The target is ModA, a protein that binds tungstate, molybdate and chromate.

Target sequence: MTTRLPQLLLALLASAVSLAASADEVQVAVAANFTAPIQAIAKEFEKDTGHRLVAAYGATGQFYTQIKNGAPFQVFLSADDSTPAKLEQEGEVVPGSRFTYAIGTLALWSPKAGYVDAEGEVLKSGSFRHLSIANPKTAPYGLAATQAMDKLGLAATLGPKLVEGQNISQAYQFVSSGNAELGFVALSQIYKDGKVATGSAWIVPTELHDPIRQDAVILNKGKDNAAAKALVDYLKGAKAAALIKSYGYEL

The site runs from target Y57, Q62, Q66 and the loop around P72 across to Q166, Q170 and F174. The binder is a helical minibinder of 65 residues.

Starting sequence: GAHPYLQHLYDEYMKSKDELDNLDPDIDIYDIKRQYLEDRMEWHAQLMDAFAYRNPGYSYADLFQ

The predicted pose of the binder on its target:
Amino acid sequence: MTTRLPQLLLALLASAVSLAASADEVQVAVAANFTAPIQAIAKEFEKDTGHRLVAAYGATGQFYTQIKNGAPFQVFLSADDSTPAKLEQEGEVVPGSRFTYAIGTLALWSPKAGYVDAEGEVLKSGSFRHLSIANPKTAPYGLAATQAMDKLGLAATLGPKLVEGQNISQAYQFVSSGNAELGFVALSQIYKDGKVATGSAWIVPTELHDPIRQDAVILNKGKDNAAAKALVDYLKGAKAAALIKSYGYEL
Amino acid sequence: GAHPYLQHLYDEYMKSKDELDNLDPDIDIYDIKRQYLEDRMEWHAQLMDAFAYRNPGYSYADLFQ
């Protein structure tokens, strides 16, 4: 009986310490295509604001499920616009917080120079054994890849060659490790400051898939976190815009 | 019971473990499928560890009840 009162006091003190330890921190669910850009942004964000960004990386559809299960994320940087819109409709977001932070670009890539031609004709040759994509059910870049293959009339030919990553980072890893000869990746994974860094790529024409509009939202768990609002404001600013564009996104 | 998010992460970890335990080693893409499942398990484990670090009042023991 007497131990309950000391335990309540210790719990209150522990809660106060835990709250203070996280006061300048925002927990962000980040669609995997945006890994490199958000790491660069987080560095500048912390320097400019003092707020620390703590990111988890994964597929948009995986984060939807986690948010519905009570995940502690405060901001969600999606790889599509429909998932944030659905969360908004379901009452999971701060009203009015949703905006498009980037428009993504799909690329076909190989680490081998000359392997992917500038017109993507390698997809028709069919000489490779494995073509990597992100899971189209959970990753918008995977959906875009399936749309492009459908528009090209290649879905039946390429289907048996597909290997799926759980997100676009794993899809990229299958190609970079040699488990697949080529794959559909986010341009941001291979592009910086006007060039593809290594290998060969075809930038997939935008008419071959639906636009990859990447929306951000403040989630309900972030509604009273000043760092969450500061991050969203920062993403709309000129420094973030320059960094995002340097990775090959449109704005 | 366990926190719903922690329970969700554990369930997803166990789904991947069960799939890995039943993976046919003779399929053509065995190494790719194995890597997929192992990385998925690690991802959920890292999220569980991060949650526990930031929420020290929650216990993994609640998942095993």

All structures and outcomes here are computed predictions, with nothing measured in a lab. Each variant makes swaps in the parent, the best binder so far, and is compared with it.

## Variant 1

Binder Y5 hydrogen-bonds to target Q66 and lies against G70, A71 and P72, while binder R54 forms a salt bridge with target E25. What does Y5H+R54E do?

Result: Predicted affinity falls. The binder shifts, with H5 near target S176, S177 and G178, and E54 pairing with target R129. Either swap could have dislodged it.

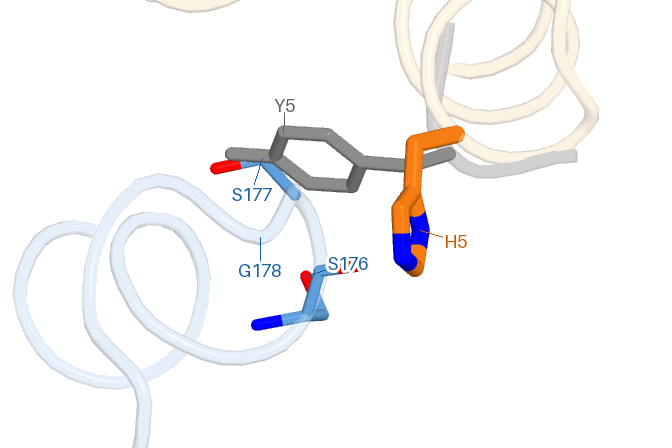
Y5H with the old binder overlaid on the new pose: old side chain gray, new one orange, and target S176, S177 and G178 blue. Only one of the repeated predictions is pictured each time, with dashes for its possible hydrogen bonds; only those that persist from model to model count as bonds in the text.

## Variant 2

Binder L9 grazes target Q66, and the binder's loop residue D28 pairs with target R129. How does L9K+D28E fare?

Result: Predicted affinity falls sharply, and the binder cannot be placed reliably. The added charge or the longer acid may be responsible.

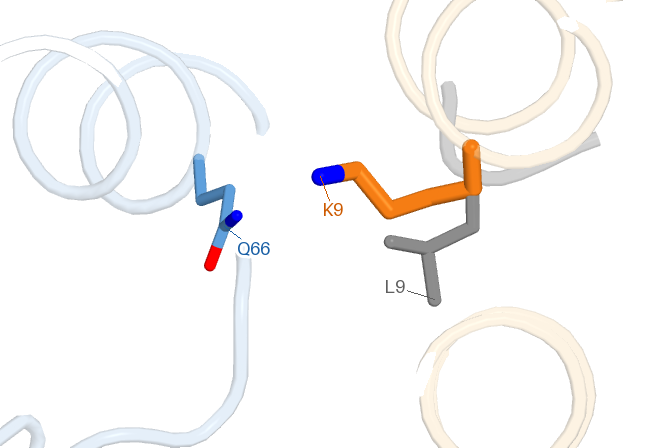
L9K beside target Q66.

## Variant 3

H44, in the binder's second helix, has no lasting target contact. Does H44N matter?

Result: Predicted affinity rises, and H44N is carried forward. N44 makes no steady contact either, and binder Y5 loses its hydrogen bond to target Q66. The contacts do not explain the gain.

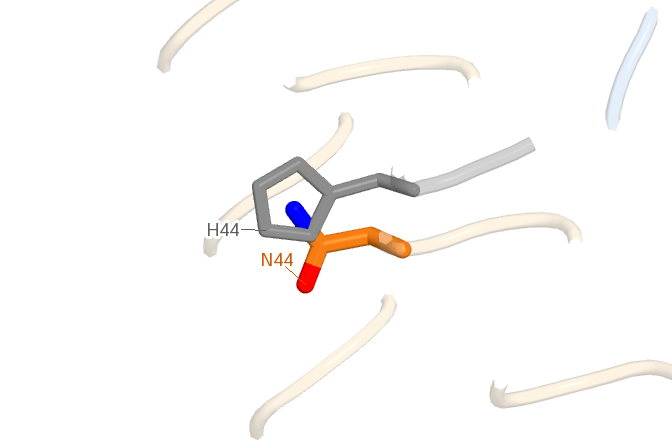
H44N, with no target residue near enough to draw.

## Variant 4

Binder K17 brushes target T3, and Y60 in the binder's third helix rests on target L9. What follows from K17R+Y60L?

Result: Predicted affinity holds about level, so the parent stays. Neither new residue keeps a steady contact, suggesting that the old contacts contribute little.

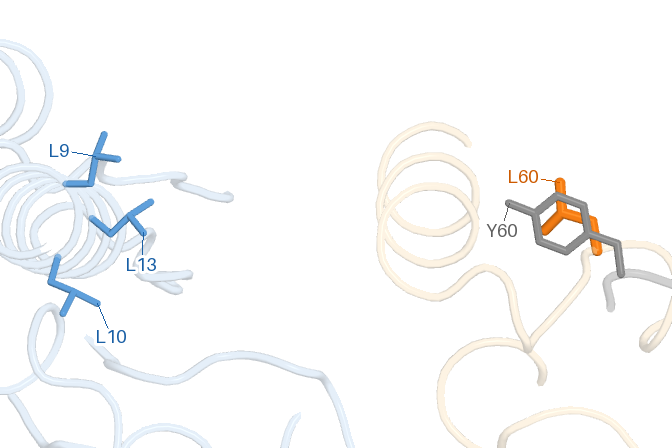
Y60L with target L9, L10 and L13.

## Variant 5

L9, in the binder's first helix, only just reaches target Q66. What about L9I?

Result: Predicted affinity falls steeply. I9 still grazes target Q66, but binder W43 loses contact with target F63. Isoleucine branches near the backbone and may disturb helix packing.

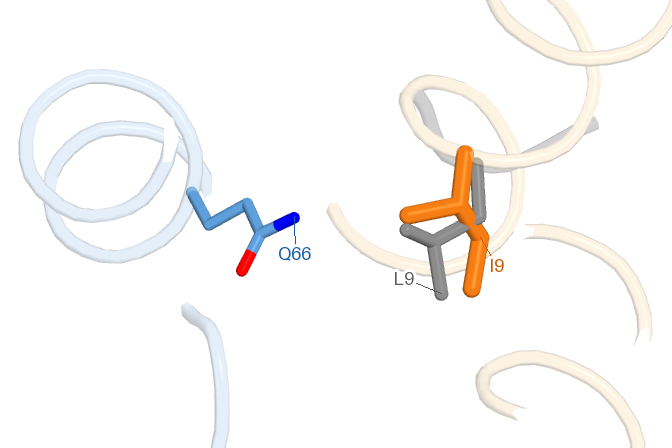
L9I beside target Q66.

## Variant 6

F51, in the binder's second helix, sits against target P72. How does F51E compare?

Result: There is a large fall in predicted affinity. E51 hardly reaches the proline, binder R54 trades its salt bridge for contact with target P72, and binder H3 leaves target G70. A charged group probably suits the nonpolar proline ring poorly.

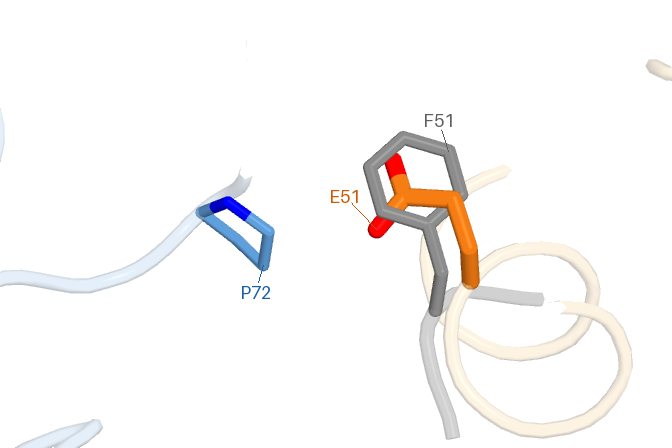
F51E beside target P72.

## Variant 7

Binder Y5 covers the target's G70 to P72 loop, and binder Y36 lies along target G165, Q166 and Q170. What happens with Y5W+Y36R?

Result: Predicted affinity falls a long way, and no dependable pose emerges. Tryptophan may crowd the loop, or arginine may be a poor substitute for a flat ring.

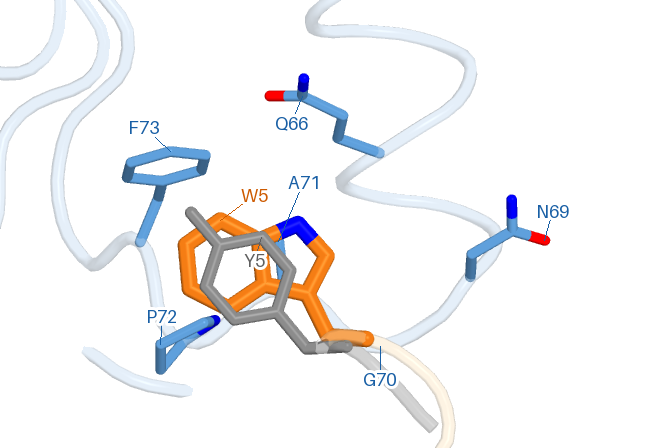
Y5W with target Q66 and N69 through F73.

## Variant 8

The binder's loop residue P25 has no steady target contact, while R40 in its second helix touches target Q166. What does P25K+R40F bring?

Result: Predicted affinity rises, and both swaps join the parent. K25 stays free, while F40 meets target Q62 and Q166. Binder Y36 gains contact with target E164 and a hydrogen bond to N135, and binder Q35 gains a backbone hydrogen bond with target Q170. Binder H3 leaves target G70. A ring lying against glutamines plausibly helps, though neither swap is tested alone.

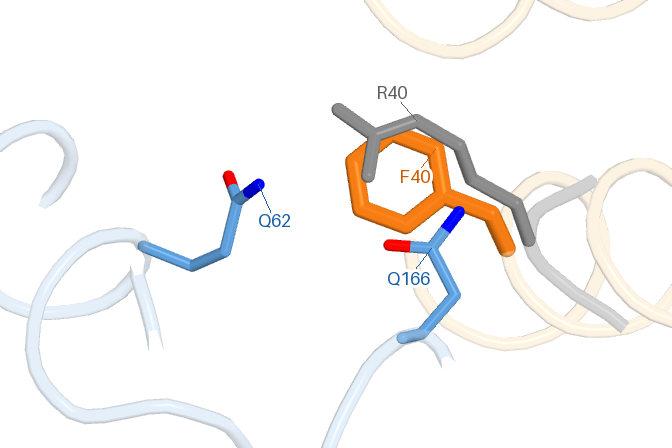
R40F with target Q62 and Q166.

## Variant 9

Binder Y5 lies on the target's P72 loop, and binder R54 pairs with target E25. Where does Y5T+R54H lead?

Result: Predicted affinity falls heavily. In a changed pose, T5 touches target S177 and H54 has no steady partner. Losing the ring, the salt bridge or both may release the original arrangement.

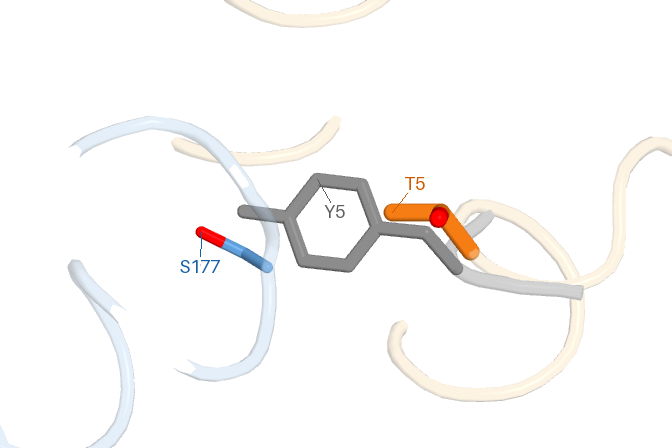
Y5T near target S177, with the old binder overlaid on the new pose.

## Variant 10

Q35, in the binder's second helix, touches target F174 and has a backbone hydrogen bond with target Q170. Does Q35M make a difference?

Result: Predicted affinity is essentially unchanged, and the swap is not kept. M35 preserves both contacts, so the amide seems dispensable. Binder H3 regains target G70, while binder Y36 loses hydrogen bonds to target N135 and Q166.

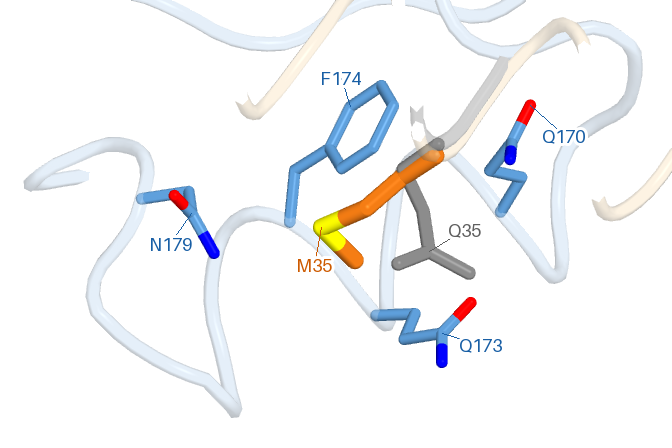
Q35M with target Q170, Q173, F174 and N179.

## Variant 11

Binder Y5 spans target Q66, G70, A71 and P72, and its backbone hydrogen-bonds to that of target N69. What does Y5I do alone?

Result: Predicted affinity falls sharply. The binder moves, bringing I5 against target S177. Hydrophobicity alone appears insufficient, and tyrosine's particular shape probably helps seat the first helix.

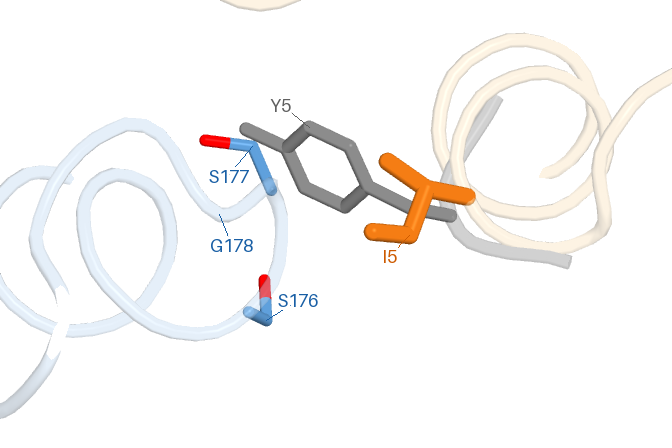
Y5I near target S176, S177 and G178, with the old binder overlaid on the new pose.

## Variant 12

P56 sits in a binder loop without lasting target contact. How does P56L turn out?

Result: Predicted affinity falls. L56 also lacks a steady partner. Binder Y5 regains its hydrogen bond to target Q66, but binder W43 no longer rests against target Y57. Proline's rigidity may help shape the loop.

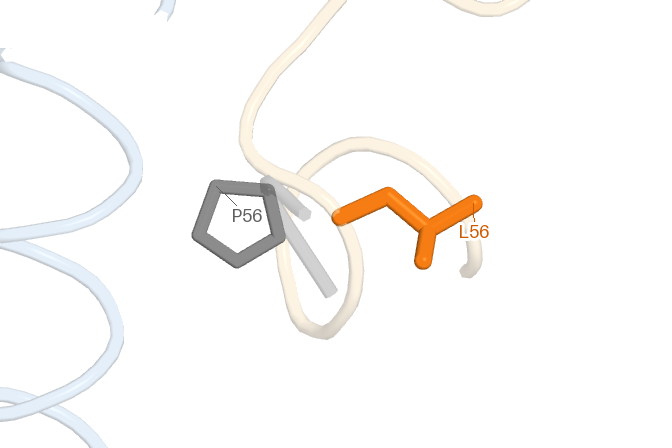
P56L with the old binder overlaid on the new pose and no target residue within drawing range.

## Variant 13

Binder P4 skims target N69, and binder F40 lies against target Q62 and Q166. What comes of P4A+F40L?

Result: Predicted affinity falls. A4 keeps the faint contact, but L40 reaches only target Q166. Binder Y36 loses its hydrogen bonds to target N135 and Q166 while gaining contact with Q170, and binder F51 leaves target P72. Leucine may be too small to span both glutamines, though P4A could contribute.

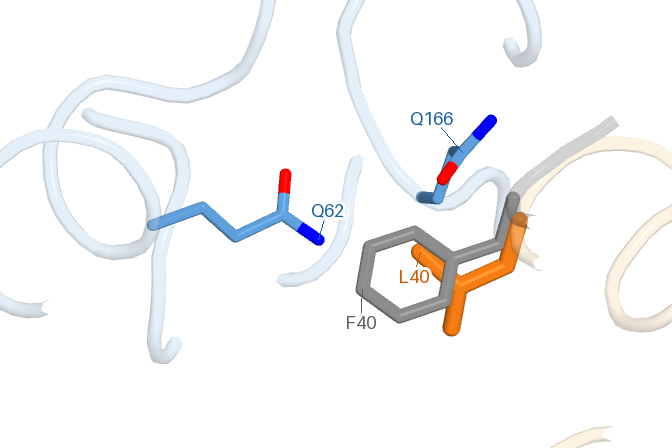
F40L with target Q62 and Q166.

## Variant 14

Neither E42 nor M48, in the binder's second helix, steadily touches the target. What is the effect of E42Y+M48G?

Result: Predicted affinity falls greatly, leaving no trustworthy pose. Direct contacts offer no explanation. Glycine often destabilizes helices, but its effect cannot be separated from the tyrosine's.

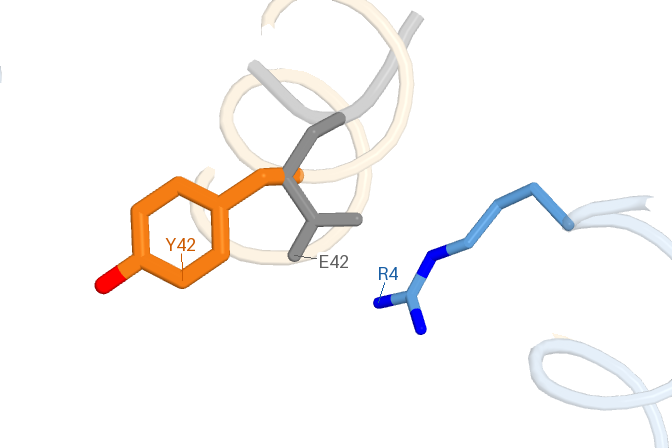
E42Y near target R4, with the variant overlaid on the earlier design's pose.

## Variant 15

Binder Y53, late in the second helix, lightly touches target S18 and L19. What if Y53F removes its hydroxyl?

Result: Predicted affinity stays much the same, and the parent is retained. F53 settles against target L12 and S15. Binder H3 regains target G70, and binder Y36 loses its hydrogen bonds to target N135 and Q166. These changes may be minor or may cancel.

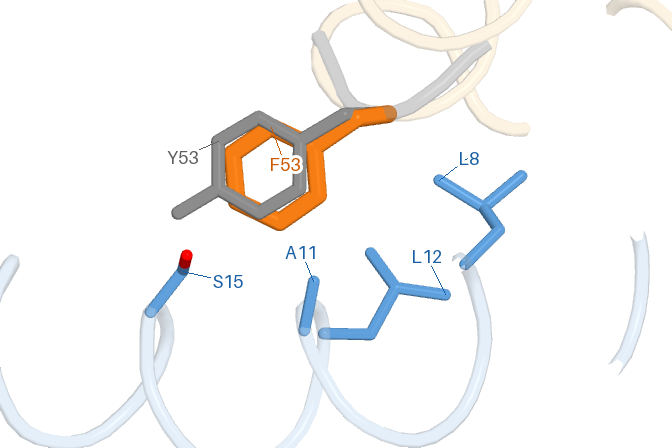
Y53F with target L8, A11, L12 and S15, the old binder overlaid on the new pose.

## Variant 16

Binder W43 nestles among target Y57, G58, Q62 and F63, hydrogen-bonding to the backbone of Y57. How does W43N fare?

Result: Predicted affinity falls. N43 merely grazes target Y57, binder F40 loses target Q62, and binder Y36 loses hydrogen bonds. Gains elsewhere, including a hydrogen bond from binder Q35 to target N179, apparently cannot replace the broad indole ring.

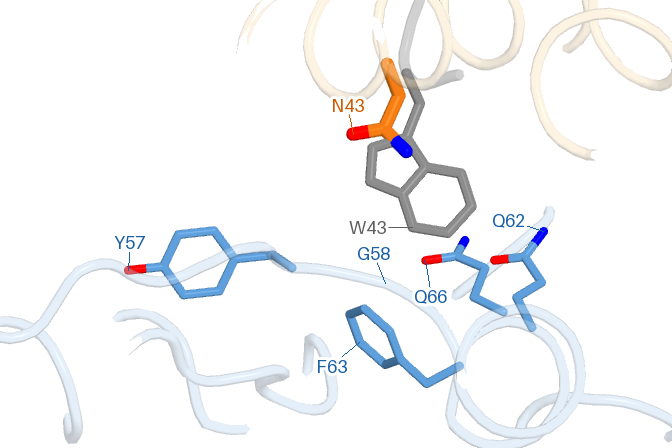
W43N with target Y57, G58, Q62, F63 and Q66.

## Variant 17

Binder E42 and A52, both in the second helix, lack steady target contacts. What does E42K+A52L change?

Result: Predicted affinity rises, and both swaps are kept. Neither new residue steadily touches the target, so the contacts leave this unexplained. Altered charge balance or packing within the binder could contribute.

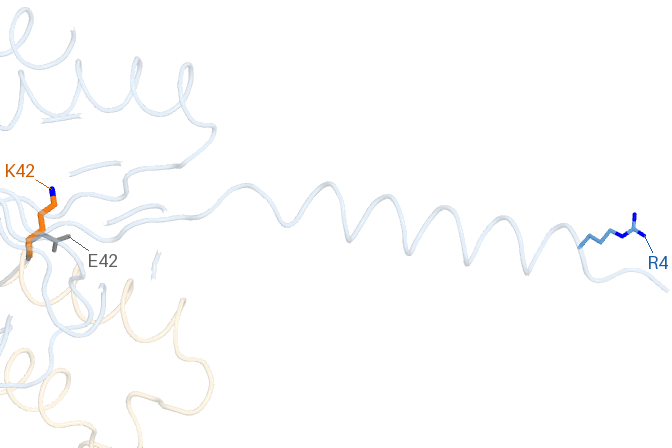
E42K near target R4.

## Which design comes out best?

The best design carries P25K+R40F+E42K+H44N+A52L. Its predicted affinity is far above that of the start, and its interface is modelled with confidence.

Final sequence: GAHPYLQHLYDEYMKSKDELDNLDKDIDIYDIKRQYLEDFMKWNAQLMDAFLYRNPGYSYADLFQ

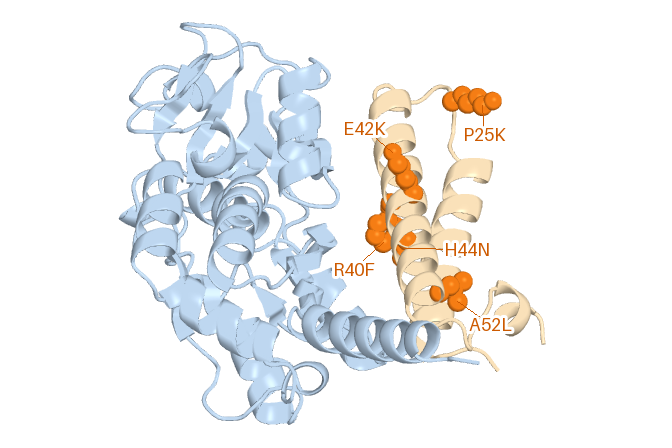
The final complex, with the target pale blue, the binder pale orange and side chains that differ from the start as orange spheres.

## What does this target want from a binder?

The predictions favor aromatic side chains on the binder's helices: Y5 on the target's G70 to P72 loop, F51 against target P72, W43 among target Y57, G58, Q62 and F63, and probably F40 across target Q62 and Q166. Single swaps support Y5, W43 and F51.

Around these, the best design places binder I32 against target V163 and F174, binder Y36 along target E164 to Q166, binder D39 in a hydrogen bond with target Q170, and binder R54 in a salt bridge with target E25. None of these is tested alone. Binder position 35 accepts glutamine or methionine.

The predictions also favor binder L9 at the interface's edge, N44 and P56 away from it, and K42 together with L52. They argue against replacing Y5, shrinking W43, putting an acid at binder position 51 and, less certainly, placing glycine in the second helix.